# Fitting a minibinder to an antirestriction protein

A phenylalanine juts from a helix of an antirestriction protein from Enterobacterales, with a glutamate one turn before it and an aspartate one turn after. This greasy ring between acids is the landmark of the site that our 79-residue minibinder covers.

Target sequence: FRDSIPQWVALEPRVFGWMDRLCEDYCGGIWNLYTLNNGGAFMAPEPDDDDDETWVLFNAMNGNRAEMSPEAAGIAACLMTYSHHACRTECYAMTVHYYRLRDYALQHPECSAIMRIID

Starting binder: SKELRRRIEENLKILRSKVRAIAKEKGLSEEDTEELIELHYDLVDMVSRKGLDINRLVEYVRSRLDRPDEIFYSFFMNN

Here is the predicted structure of the unmutated complex.
């Protein structure tokens, strides 16, 4: 495709943009990549060392608000990114990644919060 | 607001100018350069709304082009 810009590097700004839309307090930071046993992947903000950190997300498109960990917030931002990219571009690979991450999210302890934001 | 729109336009000019210079330095085609700029439009909006420094976004873009294999690199905004 393009040799000088890897595909996942092109996804990062879109994921950050979705986090900005979903989280009023978001203003950057370090993110980590996570790979899943089913072949999926996501990225999420690196949590603080001290305490359990809670992020407040709000999706203006469905009006839903939820509180969740930085990891869960990253999952929500990636699900929004993957689904909107797949719809816009008819990209099969993004559709596959969306469903792999969604399957993981259904097993996540914070499933209810994640599903409320992406609904 | 009118002031926010001015800020966005100013930051877009800075982003385009500096990213084009970086992209030329790195040997990107004009097509890849324009796509790279477009990929960061939502972040220019965030920088402008939150009063952050556009040059930090430019440095993020530079560092991703310098280290394209590192996935965990993220930009850090002023705050």
């Amino acid at each position: 495709f393009r040799d000088s810009i890897p595909q996942w590097v092109a996804l990062e700004p879109r994921v950050f943009g979705w986090m900005d839309r979903l989280c009023e307090d978001y203003c950057g930071g370090i993110w980590n990549l996570y790979t899943l046993n089913n072949g999926g992947a996501f990225m999420a903000p690196e949590p603080d060392d001290d305490d359990d950190e809670t992020w407040v997300l709000f999706n203006a498109m469905n009006g839903n608000r939820a509180e969740m960990s930085p990891e869960a917030a990253g999952i929500a931002a990636c699900l929004m990114t993957y689904s909107h990219h797949a719809c816009r571009t008819e990209c099969y690979a993004m559709t596959v990644h969306y469903y792999r991450l969604r399957d993981y999210a259904l097993q996540h302890p914070e499933c209810s919060a994640i599903m409320r934001i992406i609904d | 607001s009118k002031e926010l729109r001015r800020r966005i336009e100013e930051n877009l000019k800075i982003l385009r100018s500096k990213v084009r210079a970086i992209a030329k330095e790195k040997g990107l085609s004009e097509e890849d350069t324009e796509e790279l700029i477009e990929l960061h439009y939502d972040l220019v909006d965030m920088v402008s709304r939150k009063g952050l420094d556009i040059n930090r976004l430019v440095e993020y873009v530079r560092s991703r082009l310098d280290r394209p294999d590192e996935i965990f690199y993220s930009f850090f905004m002023n705050n």

All structures and binding effects here are computed rather than measured, with a model's score for the interface deciding each comparison.

That phenylalanine is target F16, flanked by E12 and D20. At the start, the binder's second helix runs from target R2 to Y26, its third helix meets target V9, E12 and F16, and its tail loop lies along target G29 to L33. Every swap is made in the binder, and each mutant is built on and compared with the current lead, the best design so far.

## 1. What do E35D, L39D, K50N and E70I do together?

They make a poorer predicted binder, which the model cannot place reliably. In the starting design's second helix, E35 pairs with target R2, L39 rests on target A10 and R14, and K50 forms a salt bridge with target D20 while hydrogen bonding to the backbone of target E24 and Y26. Binder E70, in the tail, has no lasting partner. Shorter side chains may fall short of the salt bridges, and aspartate puts charge where leucine packed, but no one swap can be blamed.

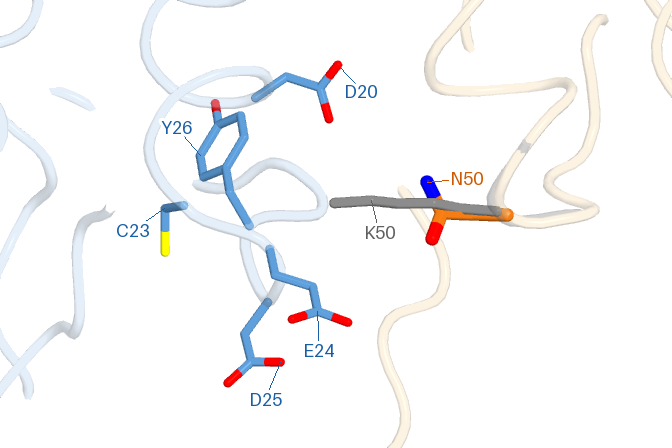
K50N, laid onto the earlier pose near target D20, E24 and Y26, with the old side chain gray, the new one orange and target residues blue. Dashes in these pictures mark polar contacts in a single prediction; the description keeps to bonds found in a majority of the models.

## 2. How does the binder take L43Q and M46I?

Predicted affinity is lower, and the binding pose becomes uncertain. Both positions are on the second helix, where L43 lies against target P13 and F16, and M46 against target D20 and Y26. A polar glutamine probably suits those nonpolar rings less well, and branched isoleucine may lack methionine's reach.

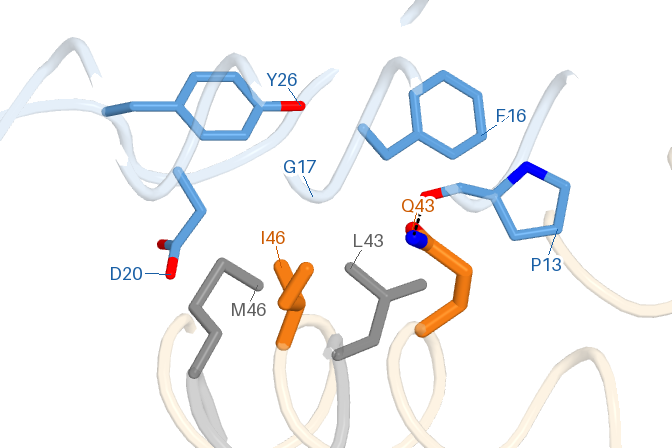
L43Q and M46I beside target P13, F16, D20 and Y26.

## 3. What if M46I is paired with Y60M?

This mutant is inferior by the score, again without a trustworthy pose. Y60, on the binder's third helix, normally sets its ring against target F16 and hydrogen bonds to target E12. Methionine has neither ring nor hydroxyl. M46I is common to this loss and the previous one, but either companion could also be responsible.

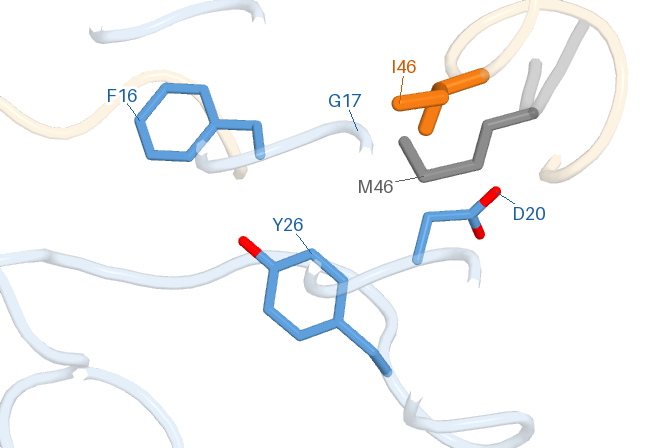
M46I with target F16, G17, D20 and Y26.

## 4. What comes of D32V and R64M?

The result is a better predicted binder, and it becomes the current lead. On the second helix, D32 had a salt bridge to target R2 and a hydrogen bond to target S4; valine instead nestles against target S4 and I5. On the third helix, M64 keeps arginine's contact with target V9 but gives up its salt bridge to target E12.

The pose shifts, bringing binder E35 and L39 onto target I5 and binder L52 onto target C27, while binder S74 and F75 lose links to target G29 and F16. Nonpolar packing seems to suit the target's N-terminal stretch, though the credit belongs to the pair.

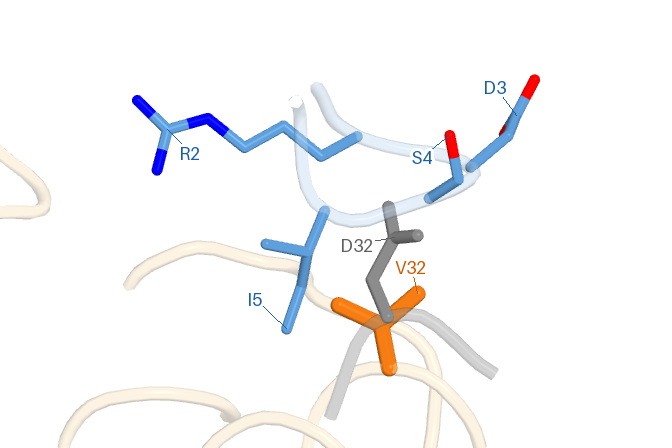
D32V next to target R2, D3, S4 and I5.

## 5. Where do Y60F and F76N take the design?

Predicted affinity is far lower, and no dependable pose emerges. Y60F removes the hydroxyl that bonds to target E12. F76N replaces a tail ring lying among target W8, L11 and M94 with a small polar amide. Either loss could plausibly hurt.

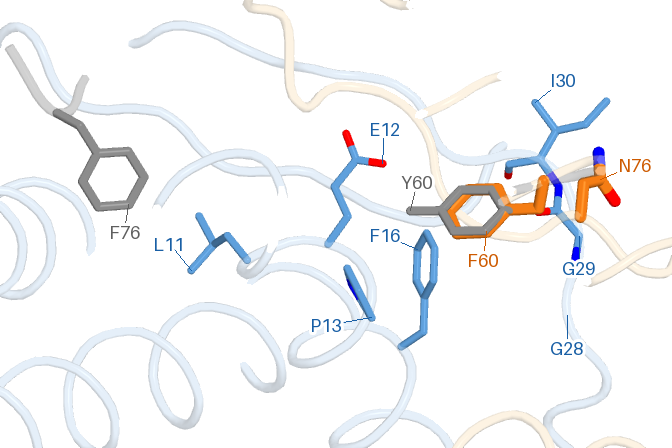
F76N and Y60F, overlaid on the earlier pose, near target L11, E12 and F16.

## 6. What happens with I71G, Y73W, F76P and N78F?

The rewritten tail is superior by the score, so all four swaps carry forward. Before, binder Y73 and F76 both pressed against target W8, I71 grazed target L33, and N78 had no regular partner. Now the contacts are all faint: G71 and P76 brush target W8, W73 target L33 and T35, and F78 target E12.

As the binder shifts, its V32 gains target D3 and its L39 gains target P13, while both leave target I5. These contacts do not readily explain the improvement.

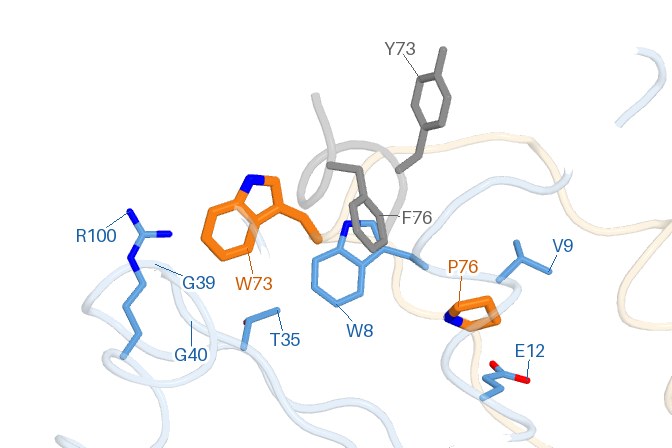
F76P and Y73W near target W8, V9, E12 and T35, with the old binder laid onto the new pose.

## 7. How do L36M and Y60Q fare?

This mutant is a poorer predicted binder. On the second helix, M36 keeps leucine's contact with target I5 and adds target V9. Binder Q60 still meets target F16 but loses the hydrogen bond to target E12. The shifted pose picks up contacts elsewhere, so one reading is that these cannot make up for the tyrosine.

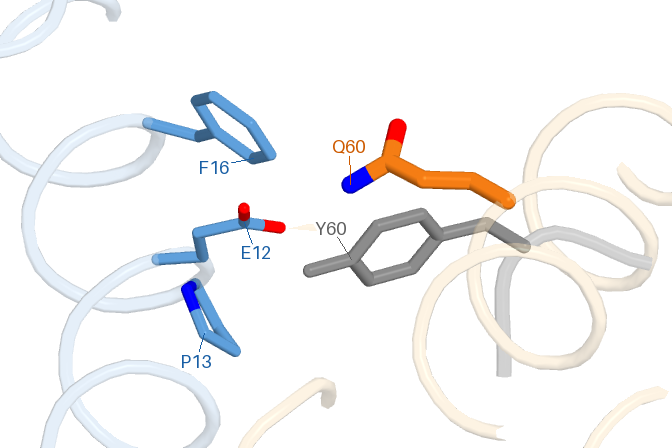
Y60Q facing target E12, P13 and F16.

## 8. What about L43R, L52F, R67P and F75M?

The combination is far inferior by the score and cannot be placed with confidence. L43R brings a charge to the nonpolar patch at target P13 and F16, and R67P removes a loop salt bridge to target E12. The other loop swaps alter binder L52, which sat on target C27, and binder F75, which sat on target W8 and L11. Any of them could contribute.

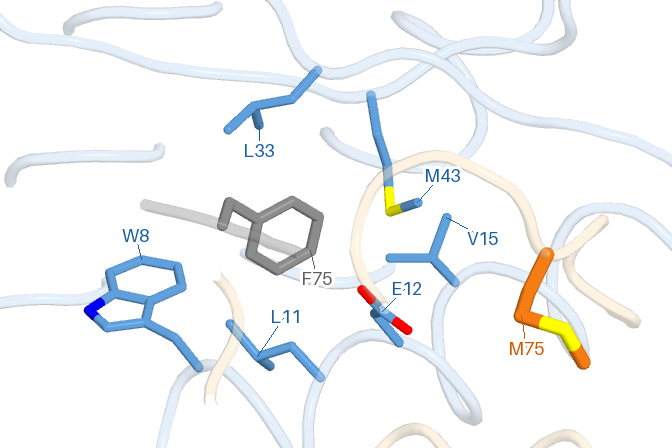
F75M, superimposed on the earlier pose, among target W8, L11, V15 and L33.

## 9. What follows from L39M, L52I, D69S and F78Y?

Predicted affinity is much lower. Binder M39 keeps target A10 and P13 and adds I5, but I52 only skims target C27, where leucine sat snugly. Binder S69 loses a faint touch on target P6, and position 78 drifts from target E12 toward C27, G28 and G29. In the shifted pose, binder L28 and L65 also come off target F1. Looser packing at both ends of the site may outweigh the gains.

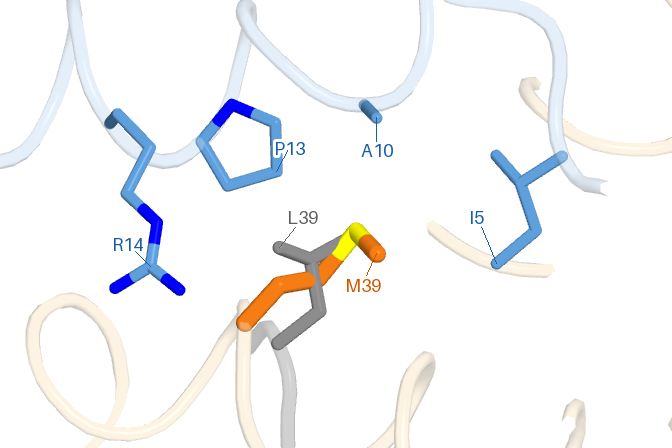
L39M amid target I5, A10, P13 and R14.

## 10. What does F72H do on its own?

It gives a better predicted binder and joins the current lead. Neither ring at this tail position contacts the target consistently, and the only other change is that binder F75 leaves target L11. The gain belongs to this swap, but the contacts do not explain it.

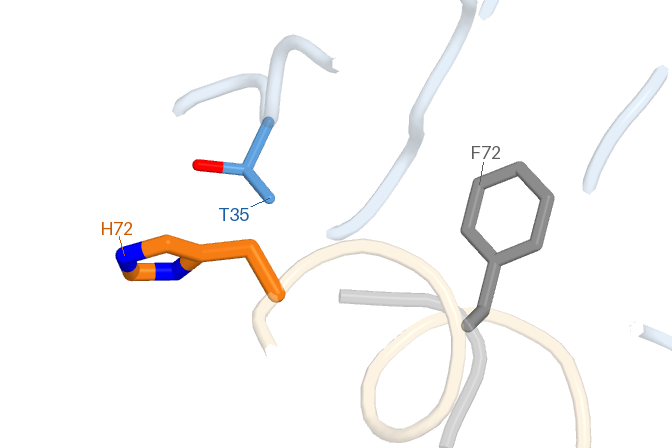
F72H near target T35, with the old binder laid onto the new pose.

## 11. How does the design respond to V32L and L36K?

It becomes a far poorer predicted binder, with no reliable pose. In the current lead, V32 fits against target D3 and S4, and L36, a helical turn away, against target I5. Leucine may crowd the first spot, or lysine's charge may sit badly in the second.

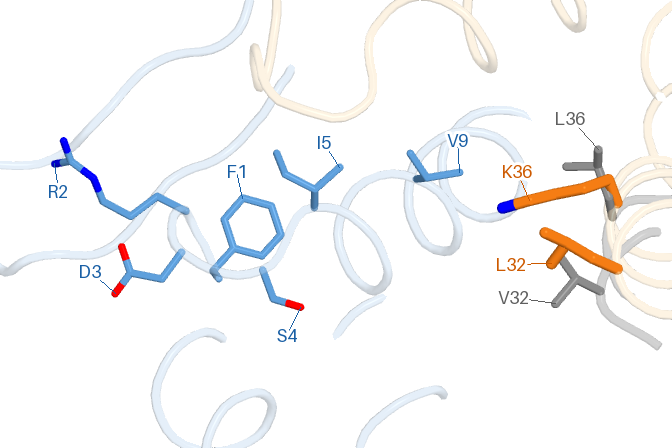
V32L and L36K alongside target D3, S4, I5 and V9.

## 12. What is the effect of E35Q and M46R?

By the score, this mutant is far inferior. Binder position 35 just grazes target I5 either way. R46 gains a salt bridge to target D20, but abandons target Y26 and comes close to the positive target R21. Meanwhile binder R49 loses its own bridge to D20, although binder K50 gains contacts nearby. The arginine seems to displace an existing charge pair at the cost of repulsion and aromatic packing, though E35Q may contribute too.

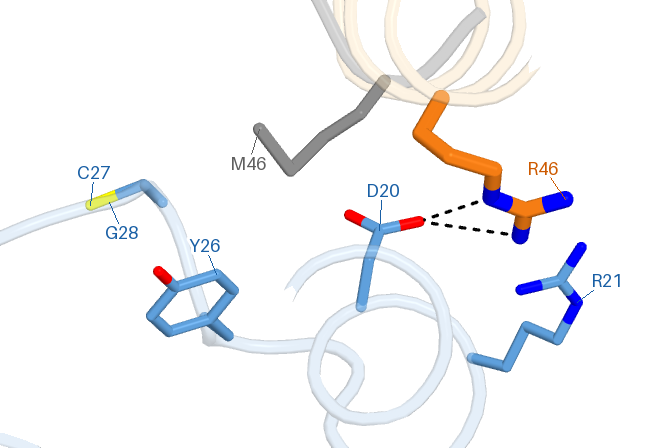
M46R beside target D20, R21 and Y26.

## 13. What do W73Y and F78N, the starting residues, do here?

They lower predicted affinity. In the current lead, binder W73 has settled among target W8, L33, A41 and Y82, whereas tyrosine finds no stable contact. Binder position 78 goes from no regular partner to a light touch on target H97, and the pose shifts. Tryptophan's larger ring may fill that patch better, although the swaps are not tested separately.

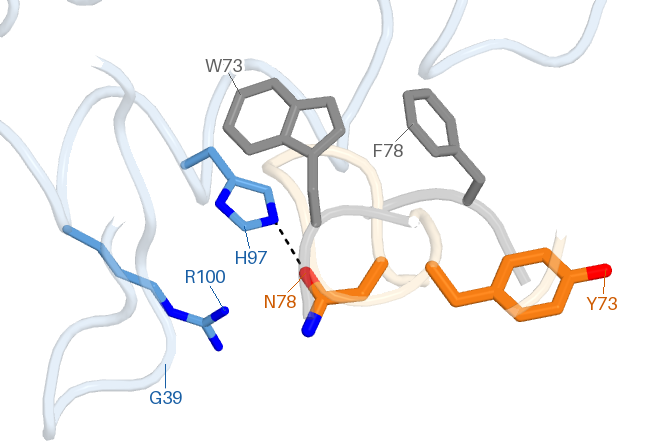
W73Y and F78N near target G39, H97 and R100, with the old binder laid onto the new pose.

## 14. How does L15F play out?

Predicted affinity is about the same, and the swap is not kept. Position 15 is on the binder's first helix, where neither side chain engages the target. A few contacts lapse elsewhere, including binder L39 with target R14, but so does an unfavorable approach between binder D45 and target D20.

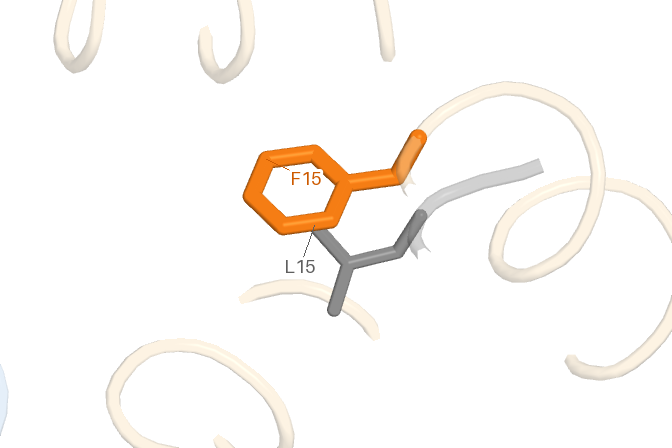
L15F, with no target residue close enough to draw.

## 15. And L15F together with I8H?

Predicted affinity is higher, and both swaps enter the current lead. Since L15F alone is neutral, the difference points to I8H, by itself or in concert with F15. Neither first-helix position holds on to the target before or after. The pose shifts, so the effect may be indirect, but the contacts offer no clear reason.

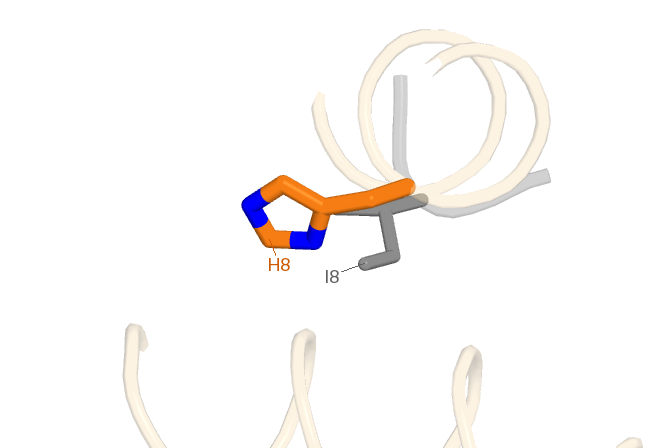
I8H, with no target residue near enough to show.

## 16. What does Y60H change?

The mutant is inferior by the score. Histidine keeps both the hydrogen bond to target E12 and the packing against target F16, so the contacts alone do not account for the drop. Perhaps tyrosine's longer, larger side chain does these jobs with better geometry. That would fit the losses with methionine, phenylalanine and glutamine here, although each came with another swap.

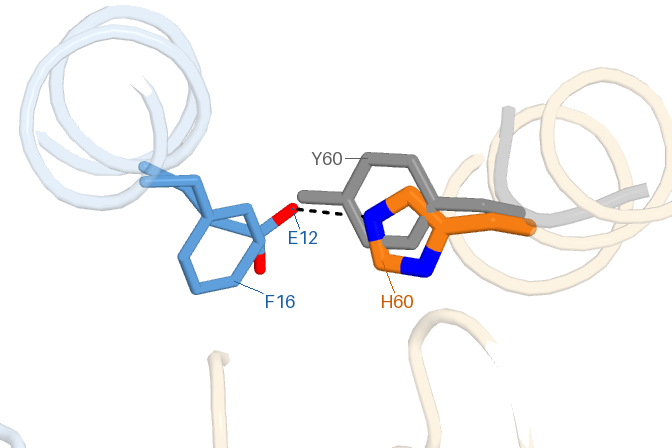
Y60H with target E12 and F16.

## 17. What results from M46Y and M77K?

This is a far poorer predicted binder, and its pose is unresolved. Binder M46 had fitted against target D20 and Y26, where a rigid tyrosine may be too bulky. In the tail, M77 had leaned on target F16 and made a backbone hydrogen bond with target G29. Lysine could keep that bond, but would bring a charge to the nonpolar patch.

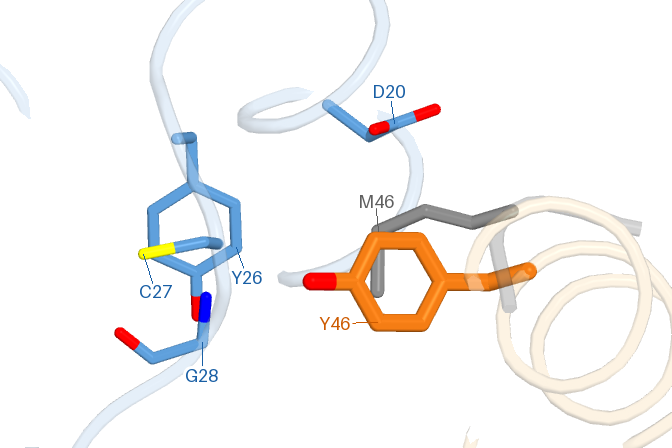
M46Y near target D20, Y26, C27 and G28.

## What this target wants from a binder

The best design overall is: SKELRRRHEENLKIFRSKVRAIAKEKGLSEEVTEELIELHYDLVDMVSRKGLDINRLVEYVRSMLDRPDEGHWSFPMFN

It carries I8H, L15F, D32V, R64M, I71G, F72H, Y73W, F76P and N78F. It is a far better predicted binder than the start, with a confidently modelled interface.

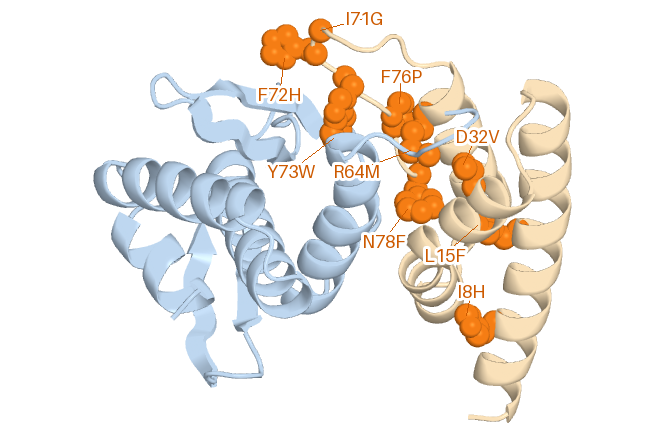
The whole final complex, with the target pale blue, the binder pale orange and side chains that differ from the start as orange spheres.

The predictions favor nonpolar cover for target F16, supplied by binder L43, M77 and Y60. Tyrosine at 60, which also bonds to target E12, has the most direct support; the other interface preferences are inferred from combined swaps. Along target F1 to A10, the favored side chains are mostly aliphatic: binder L28, V32, L36, L39, M64 and L65. At the other end, the predictions favor a flexible M46 against target Y26 and L52 against target C27. Positive charges belong where they meet the flanking acids, with binder R49 and K50 at target D20 and binder R67 at target E12.

They argue against charged or polar residues at binder positions 36, 39, 43 and 77, against arginine beside target R21, and against replacing Y60 or M46. Positions off the interface, such as binder 8 and 72, are still worth varying, since predicted affinity can rise without any new contact.